The target is a nitrite reductase/ring-hydroxylating ferredoxin subunit from Saccharopolyspora.

Target sequence: MVSSEVHPPAESWVEVPGVSDLAQGEIVTTRVAGEFIAVCNADGVVRAFRDECPQCALPIGGGRLLGELLWCAGCVEPFDVPAGGVGRKRARLRLTARSLTVSGGTARIALSA

Starting antibody Fv, numbered sequentially along each chain: VH: EVQLVESGGGLVQPGGSLRLSCAASGFTFSSFAMNWVRQAPGKGLEWVSWIEQKGIVIYYADSVKGRFTISRDNAKNSLSLQMNSLRDEDTAVYYCARELIIDRFPTLDVWGQGTTVTVSS VL: DIQMTQSPSSVSASVGDRVTITCRASQGISKSLAWYQQKPGKAPKFLIYAASSLQSGVPSRFSGSGSGTDFTLTISSLQPEDFATYYCLQGYDFPYTFGGGTKVEIK

In silico complex, binder last:
Amino acid sequence: MVSSEVHPPAESWVEVPGVSDLAQGEIVTTRVAGEFIAVCNADGVVRAFRDECPQCALPIGGGRLLGELLWCAGCVEPFDVPAGGVGRKRARLRLTARSLTVSGGTARIALSA
Amino acid sequence: EVQLVESGGGLVQPGGSLRLSCAASGFTFSSFAMNWVRQAPGKGLEWVSWIEQKGIVIYYADSVKGRFTISRDNAKNSLSLQMNSLRDEDTAVYYCARELIIDRFPTLDVWGQGTTVTVSS
Amino acid sequence: DIQMTQSPSSVSASVGDRVTITCRASQGISKSLAWYQQKPGKAPKFLIYAASSLQSGVPSRFSGSGSGTDFTLTISSLQPEDFATYYCLQGYDFPYTFGGGTKVEIK
Repeated sequence: MVSSEVHPPAESWVEVPGVSDLAQGEIVTTRVAGEFIAVCNADGVVRAFRDECPQCALPIGGGRLLGELLWCAGCVEPFDVPAGGVGRKRARLRLTARSLTVSGGTARIALSA
Repeated sequence: EVQLVESGGGLVQPGGSLRLSCAASGFTFSSFAMNWVRQAPGKGLEWVSWIEQKGIVIYYADSVKGRFTISRDNAKNSLSLQMNSLRDEDTAVYYCARELIIDRFPTLDVWGQGTTVTVSS
Repeated sequence: DIQMTQSPSSVSASVGDRVTITCRASQGISKSLAWYQQKPGKAPKFLIYAASSLQSGVPSRFSGSGSGTDFTLTISSLQPEDFATYYCLQGYDFPYTFGGGTKVEIK
């Protein structure tokens, strides 16, 4: 399922080297414009999120990626990566998504302007 | 107990190459992002490069992009900096530094003693 | 890139003096600023994170303040072991950048 998404202006996109080659099942963490970001490849779906579990505040990048689900290491909530990080056990929990595009082998991530 | 030890510095001619190594001990190396920082004689500190825990995301200072390559081998607890096309302005003491994040604020909390690179004609 | 302008470049002071060092960022960096002390021939030593939080073991005479673009490091009563060069470092965004340094010398 693909929802309509408003992209930030071009000047707020930040290149993140190496992320376009992220293998299935991998999670990496980085910083983009002062924000900690987890990027994961869940069964071919690459998504970026603020590196923070909304329930327990632990870095979500320290969790476990199994198929489409990113499991928080603390509270063990499974977040549905293709669905924008919605909690599978508690649907009112949601990771804070960040826009990510890959063009010409280069990944770019946008934060709030 | 936490320790970083750089090696591989020396005298090299302009256009030459040199590979620096940083041996880590006393902590779980693969859990930390790592940095290289340099200091030219009589000058201030200059950040050179950063590599995240898995070695996938990497950043460089503009002054070294395309010439320097940072890498890590988590099985050997080592960080490396391959320096190619060296110039006089690359003459410096090179430090490796561990990044610790406290409350979402990064700091370089552990430093090695440095290794000296001299680029001279 | 975020430019860090550190001042003064040097200061001559006596034991017991109050010393204030400033760093100014070319754009807002929130509190993502750290302070380091470096003595001749040694690696830098981490003092302060998040602009104002002292690392464990750092004497209480050191204090930091600021947020956004303007930051200060204060040594309230200078001791003999405090003669060193001090650097700020922004960790807000890559590339990381240091201030130019402030050398604190014996008067």

All structures and binding outcomes here are computational predictions that have yet to be checked by experiment.

VH E99->D ranks far worse than the starting design. In CDR-H3, E99 forms a salt bridge with target R31, whereas the variant has no reliably predicted binding mode. Aspartate keeps the charge but is one methylene shorter, which suggests that the carboxylate needs the reach of glutamate to meet the arginine.

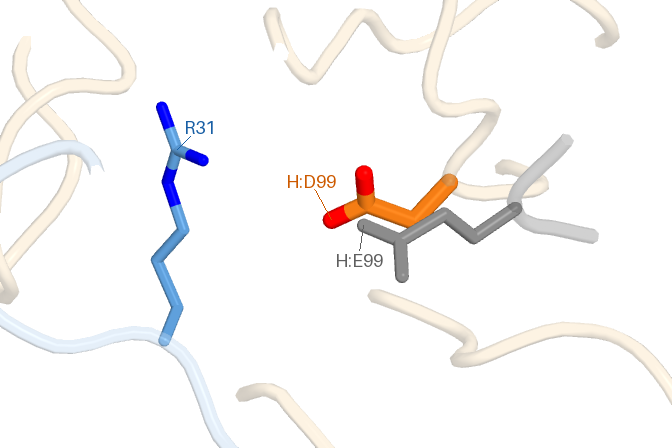
VH E99->D beside target R31, with the old side chain in gray, the new one in orange and the target in blue. Each close-up shows one of several predicted models, with close polar atoms joined by dashes; the discussion ignores those that don't recur across predictions.

VH P106->V / VL Y96->Q strengthens the modelled interaction and becomes the working design. In CDR-H3, P106 rests against target R31, and valine extends this contact to target F36. In CDR-L3, glutamine preserves the hydrogen bond that tyrosine makes to R31. Elsewhere, VH K54 loses its salt bridge with target E26. The added hydrophobic contact may outweigh that loss, but neither mutation can be credited alone.

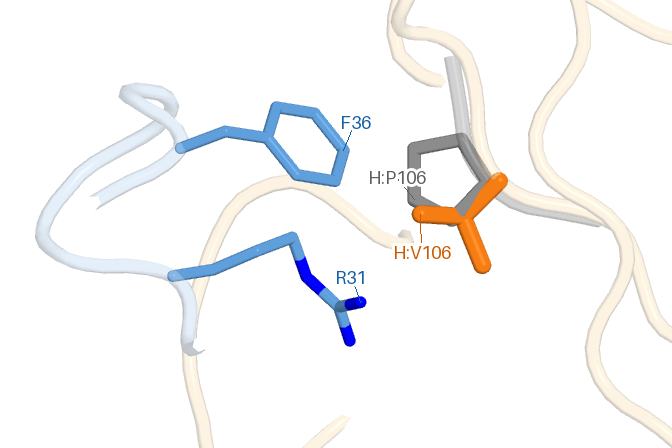
VH P106->V with target R31 and F36.

With VH K54->M, the antibody is far less likely to bind, by the model. In the working design, this CDR-H2 lysine still donates a hydrogen bond to the backbone of target I27. Methionine is similar in length but has no side-chain donor, which may explain why the variant cannot be placed on the target with confidence.

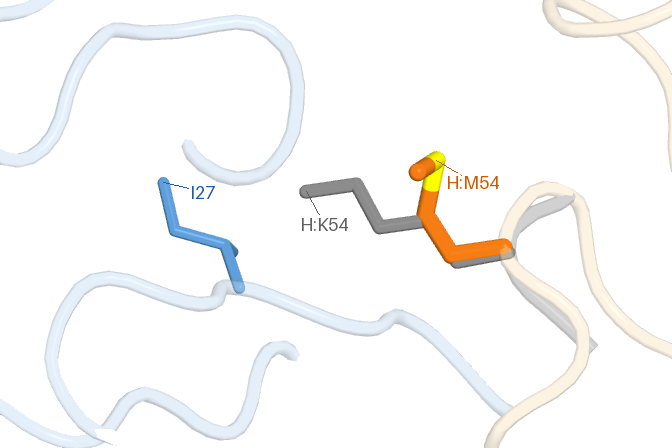
VH K54->M near target I27, superimposed on the earlier design's pose.

VL F94->S also ranks far worse. The phenyl ring of F94, in CDR-L3, lies against target R31, and with serine the geometry of the complex becomes uncertain. A small polar side chain probably cannot replace the broad surface that the ring offers the arginine.

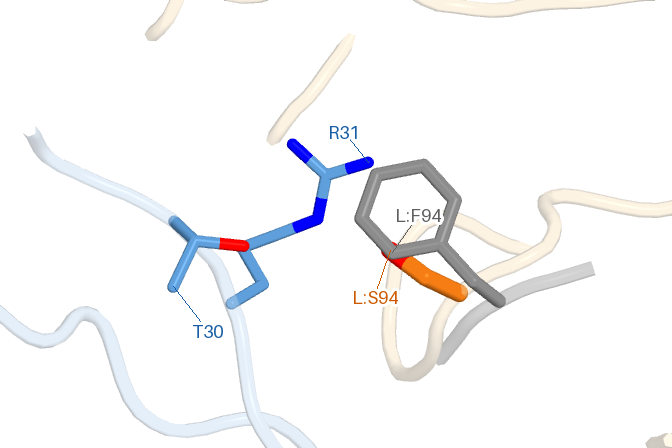
VL F94->S with target T30 and R31, overlaid on the earlier design's pose.

VH T107->G ranks better and is carried forward. Neither residue at this CDR-H3 position makes a persistent contact with the target, so the effect appears indirect. VH K54 regains its salt bridge with target E26, while packing is lost between VH R104 and target E52 and between VL D93 and target A33. Glycine allows more backbone conformations and may let the loop, and with it the antibody, settle more favorably.

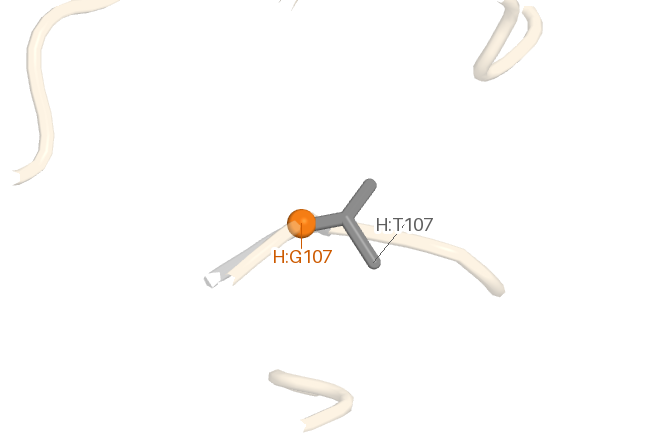
VH T107->G, with no target residue near enough to be shown.

VL F94->Y makes the modelled interaction much weaker. Tyrosine stays against target R31 and adds a hydrogen bond to it, and VH R104 recovers its contact with target E52. These gains do not explain the result. One possibility is that the hydroxyl is poorly accommodated around an arginine that already has polar partners.

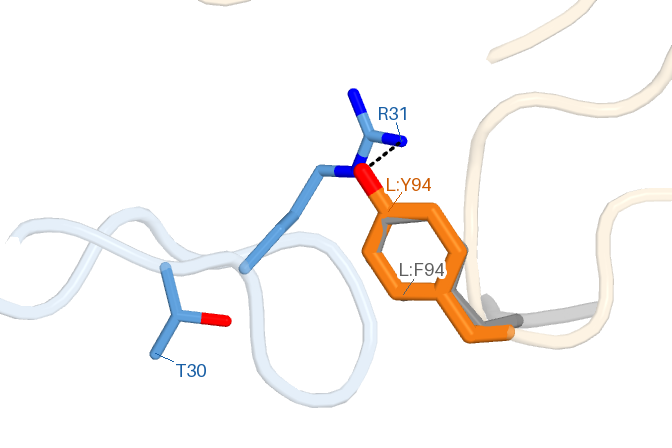
VL F94->Y next to target T30 and R31.

The VH K54->R variant ranks far below the working design. Arginine retains the hydrogen bond to the backbone of target I27 but loses the salt bridge with target E26. Positive charge alone thus seems insufficient: the compact amino group of lysine may serve both partners in a way that the larger, flat guanidinium group cannot.

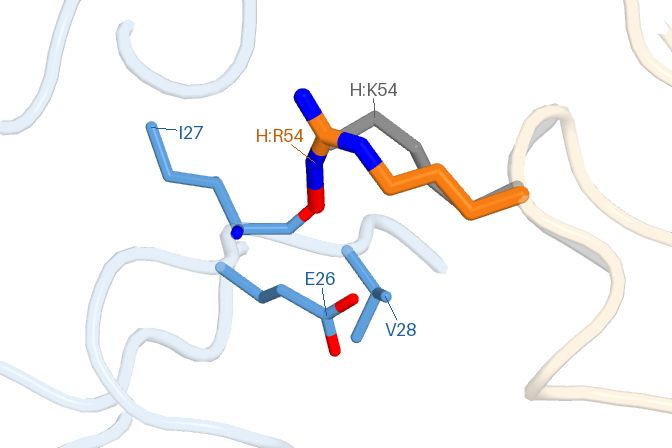
VH K54->R alongside target E26, I27 and V28.

VH E52->N / VH V106->Q is much less likely to bind, according to the model. In CDR-H2, VH E52 sits against target V28, whereas asparagine only grazes V28 and T29, and VH I56 also loses contact with target G18. Q106 still meets target R31 and F36, but brings a polar amide to a position that was nonpolar. Looser CDR-H2 packing, the added polarity or both could be responsible.

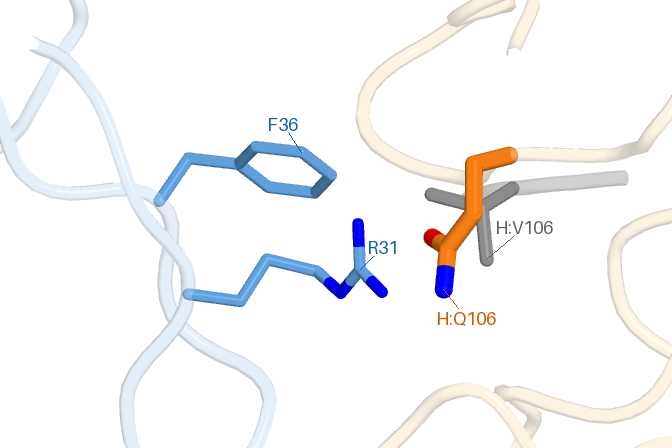
VH V106->Q with target R31 and F36.

VL Y92->W weakens the modelled interaction. Both aromatic residues at this CDR-L3 position cover target A33 and G34 and form a main-chain hydrogen bond with G34. Tryptophan, however, loses the hydrogen bond to the backbone of A33. Because this target loop offers little side-chain surface, a group placed to bond with its backbone may matter more than a larger ring.

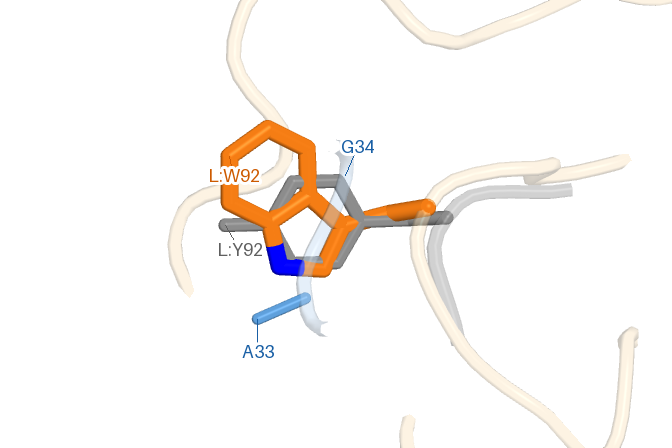
VL Y92->W beside target A33 and G34.

VH R104->G / VL F94->M ranks far worse. In the working design, R104 of CDR-H3 leans on target F36 and VL F94 on target R31; the variant yields no dependable model of the complex. Glycine removes one packing side chain, and methionine replaces a rigid ring with a flexible chain. Their shares in the loss cannot be separated.

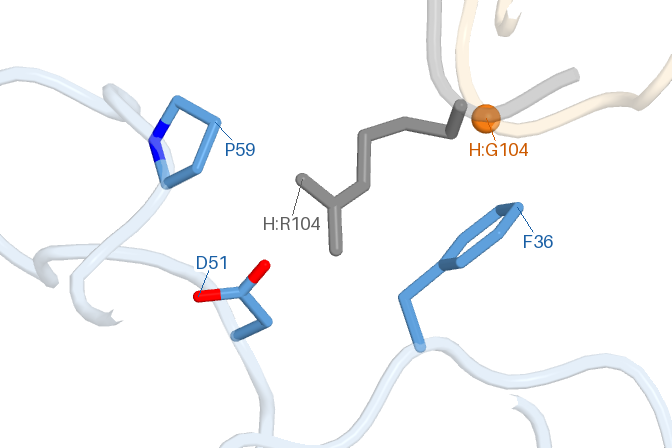
VH R104->G with target F36, D51 and P59.

VL F94->I leaves the antibody less likely to bind, by the model. Isoleucine still contacts target R31, but VL Q96 loses its hydrogen bond to that residue. The penalty is smaller than with serine or tyrosine, consistent with a position that prefers a nonpolar side chain and is best fitted by an unsubstituted phenyl ring.

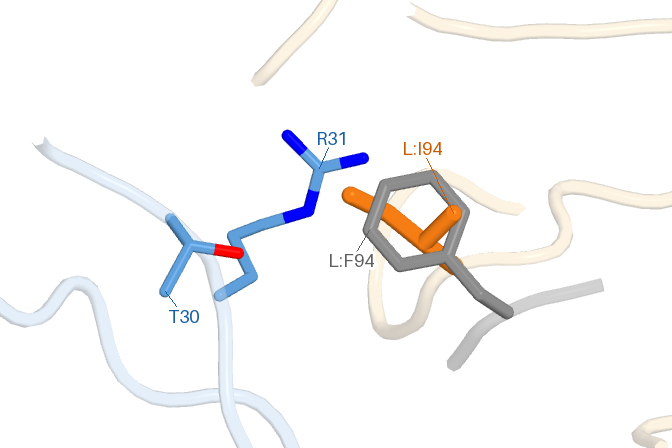
VL F94->I near target T30 and R31.

With VH I58->L / VL D93->L, the modelled interaction gets far weaker. I58, in CDR-H2, makes only marginal contact with target P17, while D93, in CDR-L3, hydrogen-bonds to the backbone of target A33. No trustworthy binding geometry emerges for the variant. A leucine side chain cannot form hydrogen bonds, which is a plausible cause at VL 93, although an effect of VH L58 on loop shape is also possible.

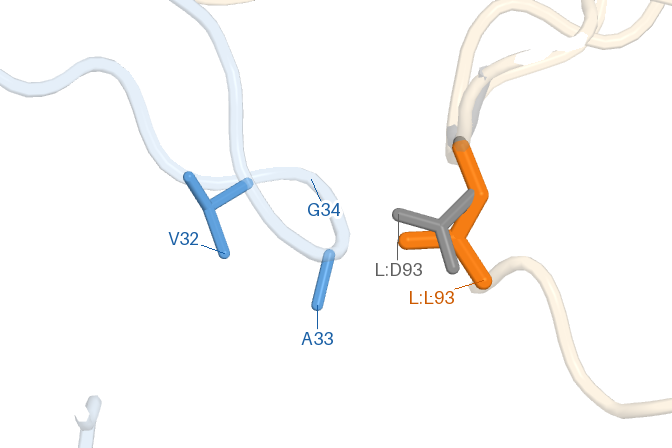
VL D93->L with target V32, A33 and G34, superimposed on the earlier design's pose.

VH S31->D ranks about the same as the working design and is not retained. Neither serine nor aspartate at this CDR-H1 position engages the target consistently, so the added charge apparently has little to attract or repel.

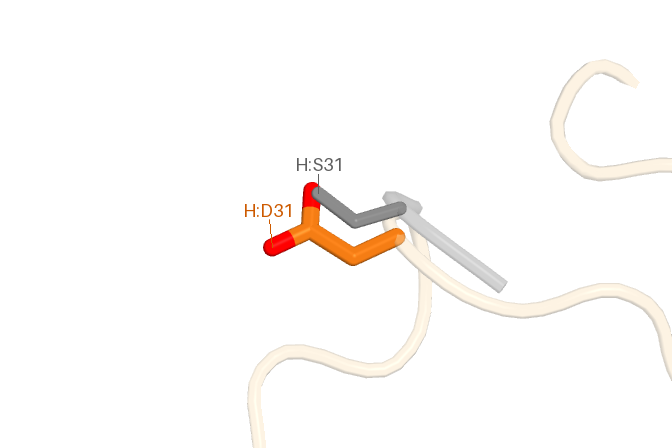
VH S31->D, with no target residue within drawing range.

VH V57->I is more likely to bind, by the model, and joins the working design. Valine at this CDR-H2 position contacts target V16 and V28; isoleucine keeps both and also reaches V19 and T30. The extra carbon probably fills this largely hydrophobic patch more completely while preserving the beta-branched shape.

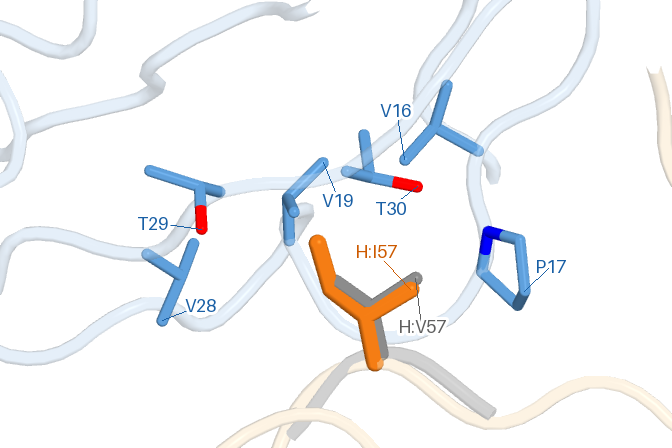
VH V57->I among target V16, P17, V19, V28, T29 and T30.

VH Y59->D ranks far worse. The ring of Y59, in CDR-H2, rests on target P17, and with aspartate the model finds no convincing placement for the antibody. Aromatic rings pair well with proline, whereas a short, charged side chain offers little nonpolar surface and is probably costly to bury here.

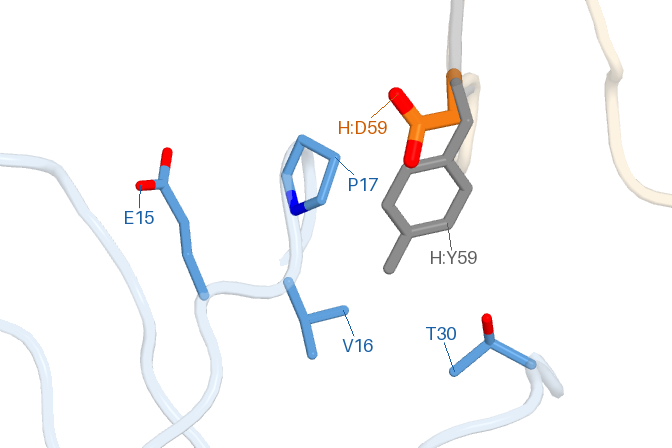
VH Y59->D with target E15, V16, P17 and T30, overlaid on the earlier design's pose.

The best design overall carries VH V57->I / VH P106->V / VH T107->G / VL Y96->Q. It ranks far better than the starting antibody, and its interface is predicted with confidence.

Final sequence: VH: EVQLVESGGGLVQPGGSLRLSCAASGFTFSSFAMNWVRQAPGKGLEWVSWIEQKGIIIYYADSVKGRFTISRDNAKNSLSLQMNSLRDEDTAVYYCARELIIDRFVGLDVWGQGTTVTVSS VL: DIQMTQSPSSVSASVGDRVTITCRASQGISKSLAWYQQKPGKAPKFLIYAASSLQSGVPSRFSGSGSGTDFTLTISSLQPEDFATYYCLQGYDFPQTFGGGTKVEIK

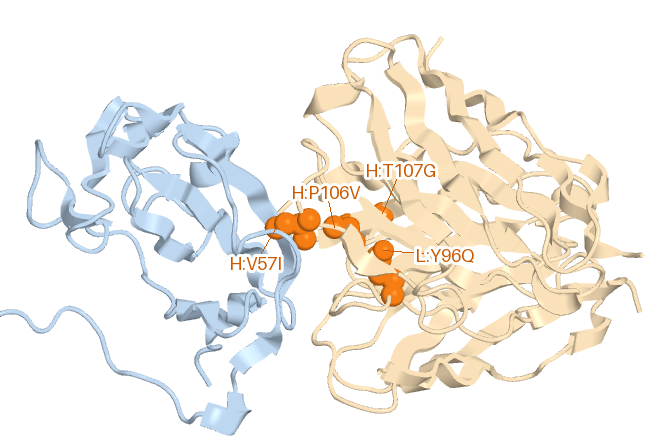
The whole final complex, with the target in pale blue, the antibody in pale orange and the side chains that differ from the start as orange spheres.

The predictions favor a binder that surrounds target R31, with a glutamate at VH 99 long enough for the salt bridge, phenylalanine at VL 94 for packing, and hydrogen bonds from VL Q96 and the backbone of VL G91. Valine at VH 106, tested only together with VL Q96, spans R31 and target F36, which VH I101 and R104 also cover. The intervening target loop at A33 and G34 appears to want hydrogen bonds to its backbone, supplied by VL Y92 and D93.

In CDR-H2, the predictions favor lysine at VH 54 for target E26 and the I27 backbone, isoleucine at VH 57 for the patch around target V16, V19 and V28, and an aromatic ring at VH 59 for target P17. VH W50, E52 and I56 complete this packing, and glycine at VH 107 helps without a direct contact. The changes to avoid are small polar residues in place of the packing rings, and close substitutes that alter reach or hydrogen bonding: aspartate at VH 99, arginine at VH 54, tryptophan at VL 92 and tyrosine at VL 94 all weaken predicted binding.